# Reshaping a minibinder against an ArsR family regulator

We start with a 94-residue minibinder that lays its third helix across the target, an ArsR family transcriptional regulator from Nocardioidaceae. Helix 1, helix 4 and a loop support it from the sides.

Here is the target: MHDPEHQRAADFFRTLGHPTRMRILELLAVRDHAVHEMLEALDAEPSNLSHQLAVLRRAGLVASRRQDGEVVYSATVPEASKLVAAARAIVGDLSGRGRA

And here is the starting binder: MRRKLSPRARRRRLRRLLRKFRRLMRRNKRRARRRIAEEEGGFTEEAVENFPMYLFLEFFYDTAKEEDEDFDYDELTNEEIKELYKEFKKIMLE

In silico complex, binder last:
Amino acid sequence: MHDPEHQRAADFFRTLGHPTRMRILELLAVRDHAVHEMLEALDAEPSNLSHQLAVLRRAGLVASRRQDGEVVYSATVPEASKLVAAARAIVGDLSGRGRA
Amino acid sequence: MRRKLSPRARRRRLRRLLRKFRRLMRRNKRRARRRIAEEEGGFTEEAVENFPMYLFLEFFYDTAKEEDEDFDYDELTNEEIKELYKEFKKIMLE
Repeated sequence: MHDPEHQRAADFFRTLGHPTRMRILELLAVRDHAVHEMLEALDAEPSNLSHQLAVLRRAGLVASRRQDGEVVYSATVPEASKLVAAARAIVGDLSGRGRA
Repeated sequence: MRRKLSPRARRRRLRRLLRKFRRLMRRNKRRARRRIAEEEGGFTEEAVENFPMYLFLEFFYDTAKEEDEDFDYDELTNEEIKELYKEFKKIMLE
């Protein structure tokens, strides 16, 4: 045992549990992005963005390809951005309860 | 525990990390050079210098996974990543 299925799911949630990685997945759900486009959209430091992209790619959540002399990233698992949206909705609801 | 390391402890951690990293990259030097050449249109000192950090990290992580090496990726600091990138470029030009 013990429970490898739940362990794999827990590891997946750890992969999602980073604000920059969530923002990357949201951007890529809309359309593919070159690295320079993500740097601008996220106002990110290049080394940090590079690291988060590598983590996501290792997890199988994004893919890279060469296009017109630059590297472009795409989302490979549409469900991941839906999970991010759900998490944001839940957090938003919990914050609203605190105000009431 | 290792939430906030002393300067000496950080240096020891970096030395261990670099030792392990050097072994991995040297073992895979031919493949690394090929990857750089494919991206940059040839293998030169300029190609190594221009090889983007995000592609270096993709190669590093893929190679580590292939050889079943664990580098504790979520715990790597930006400073450590920059040091690994510098070391990578040095090794490619040896």

Every structure we discuss is a model, and every binding outcome is a prediction drawn from such models. Mutations are always in the binder, and each round is compared with the best design so far, the parent sequence.

## Round 1: Y54T and L57M

We begin on helix 3, where Y54 rests against the target's V35, S50 and V71, and L57 against its S50 and H51. Against the target, the Y54T/L57M variant is predicted to perform far better, and it becomes the parent sequence.

T54 trades the target's V71 for its Y73, while M57 keeps the leucine's partners. The binder's P52 now meets target R66 and V71, and E40 replaces E39 in a salt bridge to R66. Perhaps shedding the bulky ring lets the helix settle, though either mutation could be responsible.

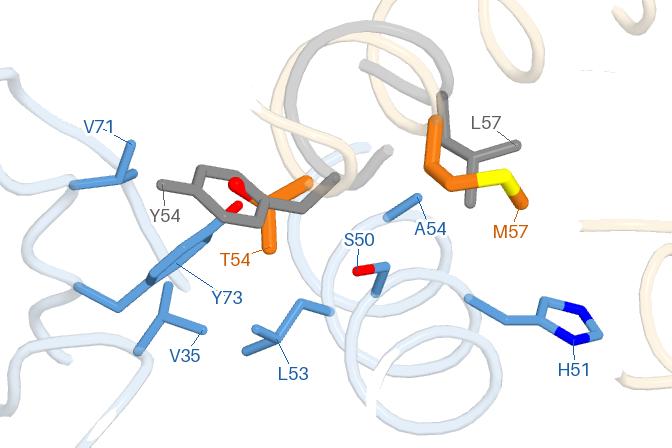
Y54T and L57M near target V35, S50, H51, V71 and Y73, with old side chains gray, new ones orange and target residues blue. In every panel, a dashed line is a polar contact in that particular model; a bond that most other predictions lack is treated as absent in the text.

## Round 2: E40Q and M53H

E40, on helix 1, holds that salt bridge, and M53, on helix 3, touches target S47 and S50. Once E40Q and M53H are introduced, the modelled interaction weakens sharply.

H53 adds a hydrogen bond to S50, but neutral Q40 finds no lasting partner, and P52 leaves R66. The new bond apparently cannot cover the losses.

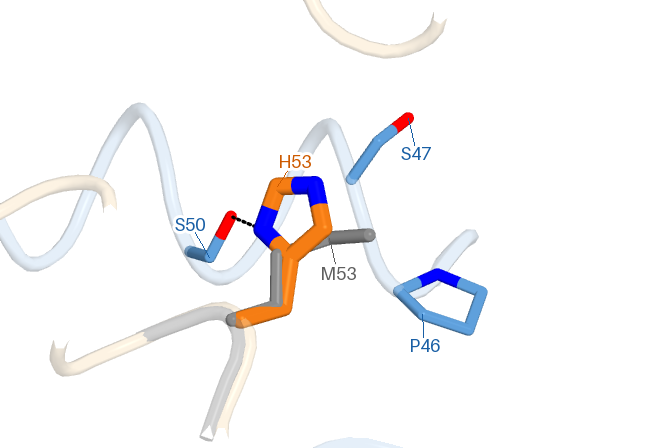
M53H beside target P46, S47 and S50.

## Round 3: Y61L and I81V

Y61, on helix 3, covers target A54, V55 and R58; I81, on helix 4, meets S47 and H51. What do Y61L and I81V mean for complex formation? A large predicted gain, and we carry both forward.

L61 keeps A54 and V55 but releases R58, and V81 keeps both partners. Leucine may suit this small nonpolar patch better than a large ring, although the valine could contribute too.

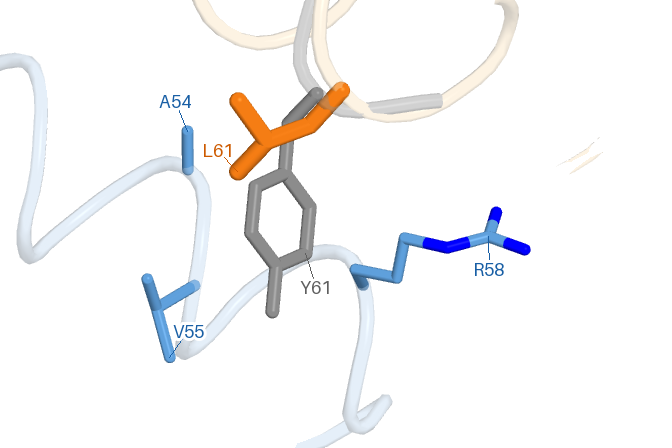
Y61L beside target A54, V55 and R58.

## Round 4: E39D and E58K

E39, on helix 1, only grazes target R66. E58, on helix 3, lies against target A54 and R57, forms a salt bridge with R57, and hydrogen-bonds to target S64 and Y73. Where E39D and E58K are made, predicted affinity falls steeply.

The variant has no reliable placement. Losing the glutamate's polar network is the likely cause, since lysine brings a positive charge to an arginine.

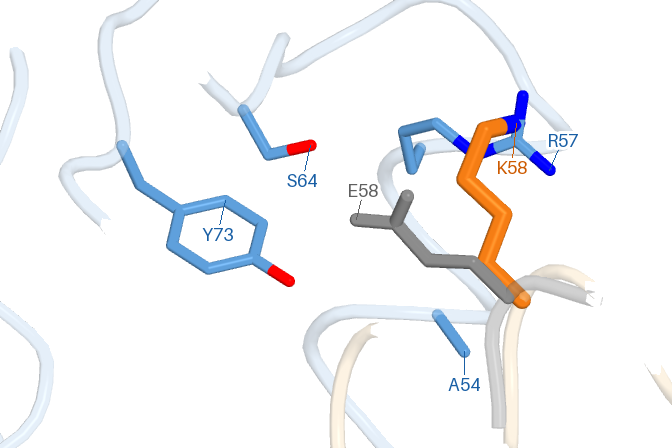
E58K laid onto the parent's pose, near target A54, R57, S64 and Y73.

## Round 5: N78Y and V81H

On helix 4, N78 touches target N48 and makes a backbone hydrogen bond with S47, while V81 meets S47 and H51. The N78Y/V81H variant is predicted to perform far worse than the parent sequence.

Its position on the target is uncertain, so we can only suspect that the rings crowd a spot suited to small side chains.

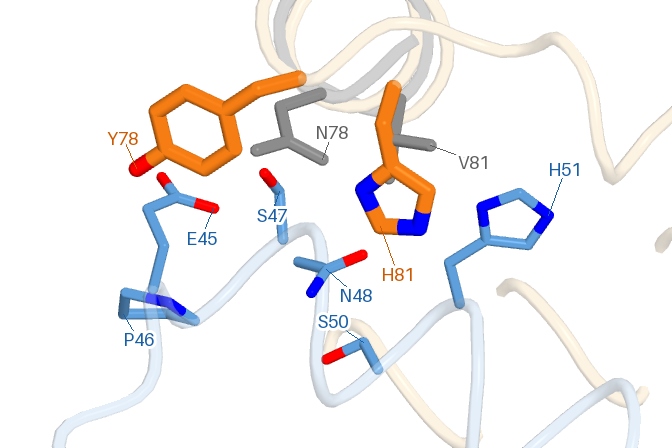
N78Y and V81H laid onto the parent's pose, near target S47, N48 and H51.

## Round 6: L55N and L76V

L55, on helix 3, leans on target V71, and L76, in the loop, brushes target H51. With L55N and L76V introduced, the computed interaction weakens greatly.

No dependable arrangement emerges. Polar asparagine is plausibly a poor partner for valine, though the loop changes too.

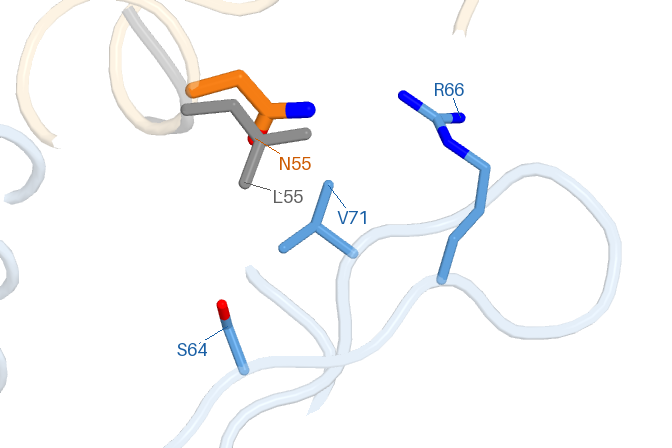
L55N near target S64, R66 and V71.

## Round 7: D62Y and K82L

D62, on helix 3, pairs with target R57 and R58. K82, on helix 4, pairs with target E45 and touches S47. For complex formation, D62Y and K82L spell a large predicted loss.

The modelled placement is unreliable. Both mutations remove charges that made salt bridges, which may explain the result.

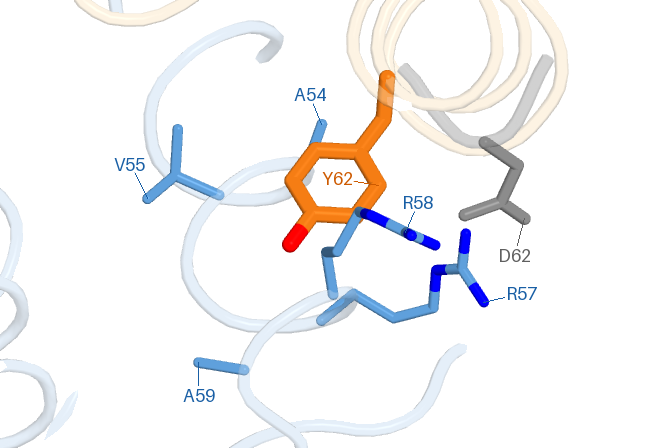
D62Y laid onto the parent's pose, near target R57 and R58.

## Round 8: T54V and E58R

T54 touches target V35, S50 and Y73 and has a backbone hydrogen bond with S50; E58 ties together the target's R57, S64 and Y73. Where T54V and E58R are made, expected affinity drops sharply.

Again we have no trustworthy geometry. Valine is about threonine's size, so suspicion falls mainly on replacing the acid at 58.

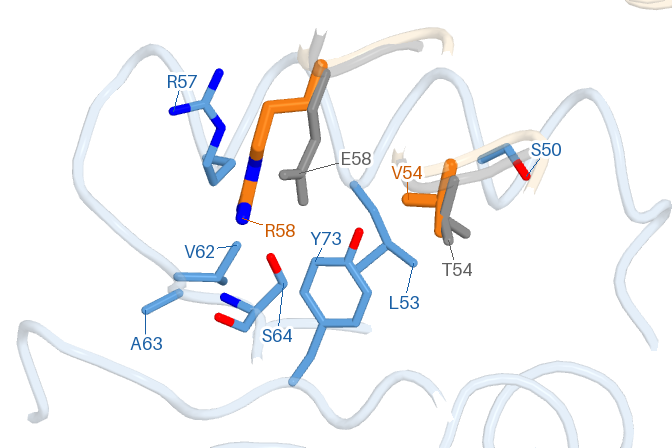
T54V and E58R laid onto the parent's pose, near target S50, R57, S64 and Y73.

## Round 9: E39R and L76I

Both residues are at the fringe, E39 by target R66 and L76 by target H51. The E39R/L76I variant is predicted to fare far worse than the parent sequence.

I76 settles against H51, and R39 hydrogen-bonds to the backbone of target G69. But R39 also sits close to R66, which loses the binder's E40 and P52. Repulsion between the arginines is a reasonable guess.

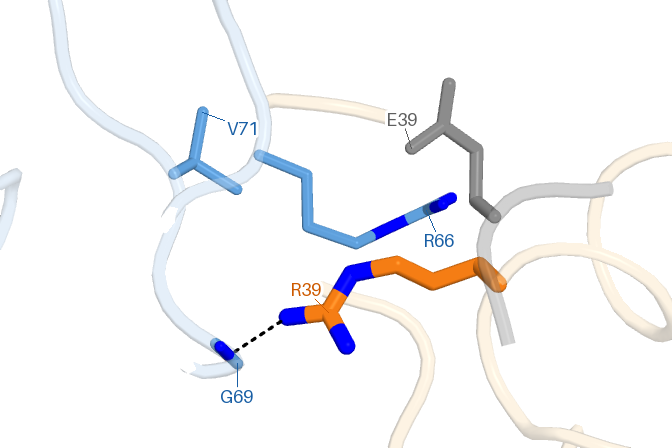
E39R near target R66, G69 and V71.

## Round 10: D74S and L76Y

In the loop, D74 forms a salt bridge with target R21, and L76 skims H51. Once D74S and L76Y are introduced, the modelled interaction weakens, though not drastically.

Y76 makes fuller contact with H51, while S74 only grazes R21 and H51. The lost charge pair may outweigh the added packing.

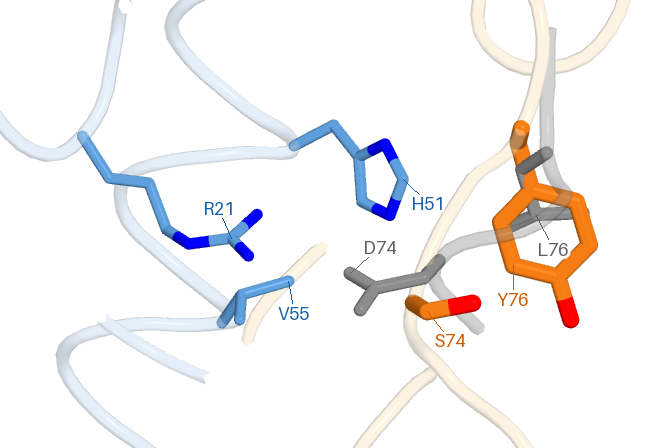
D74S and L76Y near target R21, H51 and V55.

## Round 11: E39Q and L55A

E39 lies at the edge of target R66, and L55 rests on target V71. The predicted consequence of E39Q and L55A for complex formation is a large loss.

Q39 gains contact and a backbone hydrogen bond with R66, but the E40 salt bridge goes. A55 has no steady partner, probably being too short to reach V71.

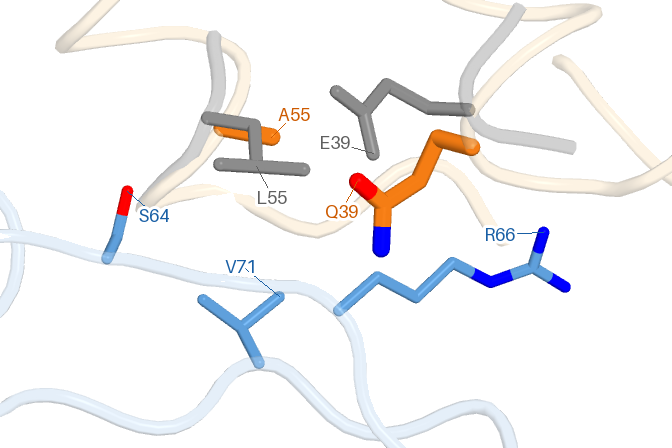
E39Q and L55A near target S64, R66 and V71.

## Round 12: Y73F and L76E

The binder's own Y73, in the loop, touches target V55 and R58 and makes a backbone hydrogen bond with H51, which L76 brushes. Where Y73F and L76E are made, predicted affinity plunges.

The binder shifts. F73 moves to target S47, N48 and H51, and E76 has no stable contact. L55 leaves V71, and E58 loses its bond to S64. These losses may explain the fall, but we cannot tell which mutation triggers the move.

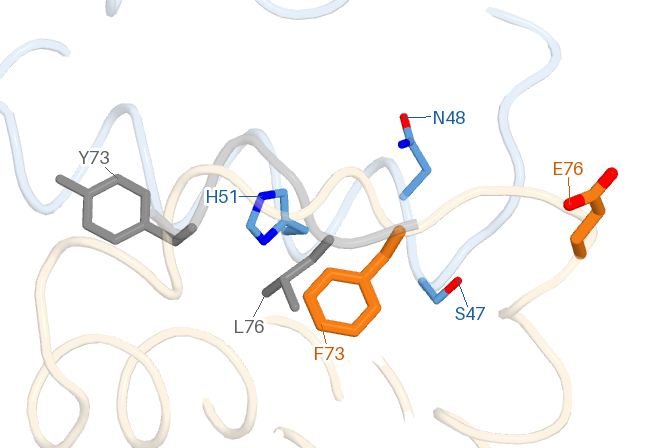
Y73F and L76E near target S47, N48 and H51, with the old binder laid onto the new pose.

## Round 13: E40M and L61G

E40 pairs with target R66, and L61 covers target A54 and V55. The E40M/L61G variant is predicted to perform worse than the parent sequence.

M40 finds no steady partner, and G61 merely skims R58. Glycine gives up the nonpolar patch and tends to destabilize helices, so both mutations plausibly cost something.

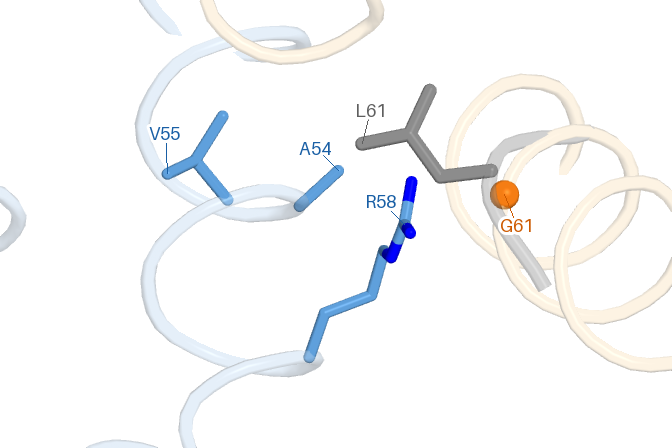
L61G near target A54, V55 and R58.

## Round 14: E39D and E58W

E39 is marginal at target R66, while E58 engages the target's A54, R57, S64 and Y73. Introduce E39D and E58W, and the computed interaction weakens severely.

The binder cannot be placed with assurance. Tryptophan is uncharged, so the common thread with lysine and arginine seems to be the missing carboxylate, although position 58 never changes alone.

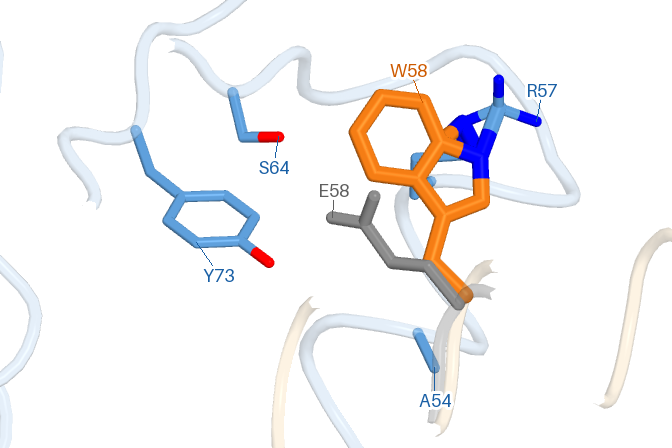
E58W near target A54, R57, S64 and Y73.

## Round 15: Y73E and N78D

The binder's Y73 contacts target H51, V55 and R58, and N78 contacts S47 and N48. For complex formation, Y73E and N78D bring a predicted gain, and this becomes the parent sequence.

E73 keeps V55 and the backbone bond to H51, and adds a salt bridge to R58. D78 preserves the asparagine's contacts. L61 now reaches R58, while K82 loses target E45. The new charge pair is an attractive explanation, but D78 may share the credit.

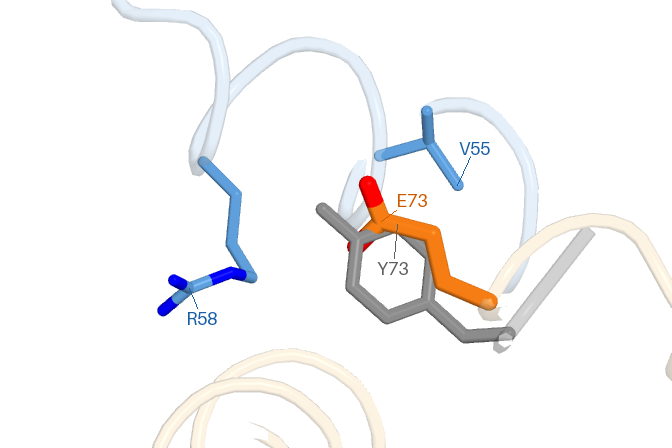
Y73E beside target V55 and R58.

## Round 16: L55N and L76Y

L55 sits against target V71, and L76 lightly touches H51. Where L55N and L76Y are made, predicted affinity falls a long way.

N55 hydrogen-bonds to target R57 instead, and Y76 still only grazes H51. The binder's P52 loses R66 and V71, and T54 loses V35. As with alanine, removing the leucine seems to loosen this corner.

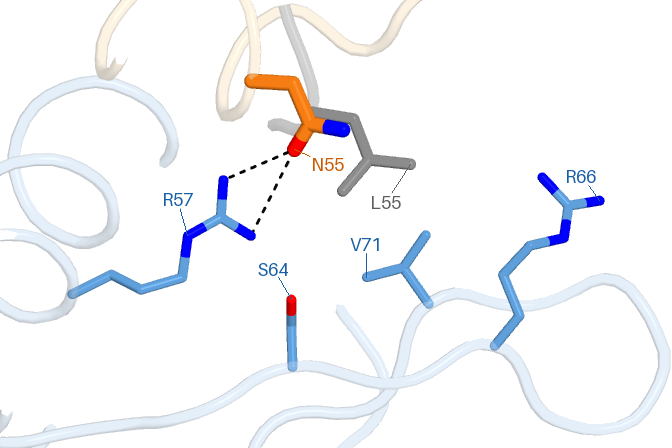
L55N near target R57, S64, R66 and V71.

## Round 17: M57Y and L76H

M57 lies against target S50 and H51, with L76 at the rim of H51. The M57Y/L76H variant is predicted to perform far worse than the parent sequence.

Y57 trades S50 for A54, H76 remains peripheral, and V81 loses H51. A rigid ring may fit here less well than a flexible chain.

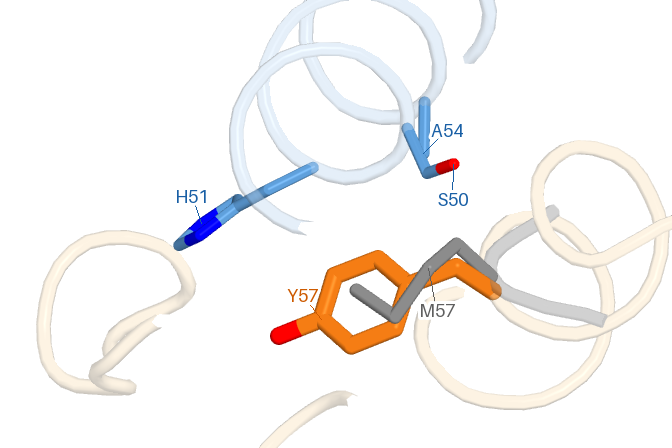
M57Y near target S50, H51 and A54.

## What this target asks of a binder

The best design comes from round 15 and carries Y54T, L57M, Y61L, I81V, Y73E and N78D. It is predicted to bind far better than the start, with a confidently modelled interface.

Here is its sequence: MRRKLSPRARRRRLRRLLRKFRRLMRRNKRRARRRIAEEEGGFTEEAVENFPMTLFMEFFLDTAKEEDEDFDEDELTDEEVKELYKEFKKIMLE

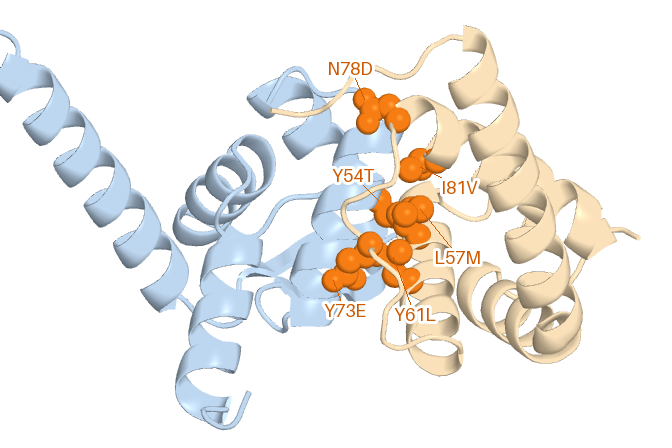
The final complex, with the target pale blue, the binder pale orange and side chains that differ from the start as orange spheres.

Our mutations come in pairs, so lessons about single positions are inferences. The predictions favor acidic residues facing the target's arginines: E40 at R66, D62 at R57 and R58, E73 at R58, D74 at R21, and especially E58 at R57, where it also bonds to target S64 and Y73.

Between these, they favor modest, largely nonpolar side chains. T54 meets the target's V35, S50 and Y73; P52 and L55 meet V71; and L61 covers A54 and V55. M53, M57 and V81 line the target helix bearing S47, S50 and H51, with compact D78 by N48.

They disfavor removing those acids, adding positive charge near R57 or R66, shrinking the leucines at 55 and 61, and placing rings at 54, 57, 61, 78 or 81. An extra contact at the rim, in these models, does not make up for disturbing the packing and charge pairs already there.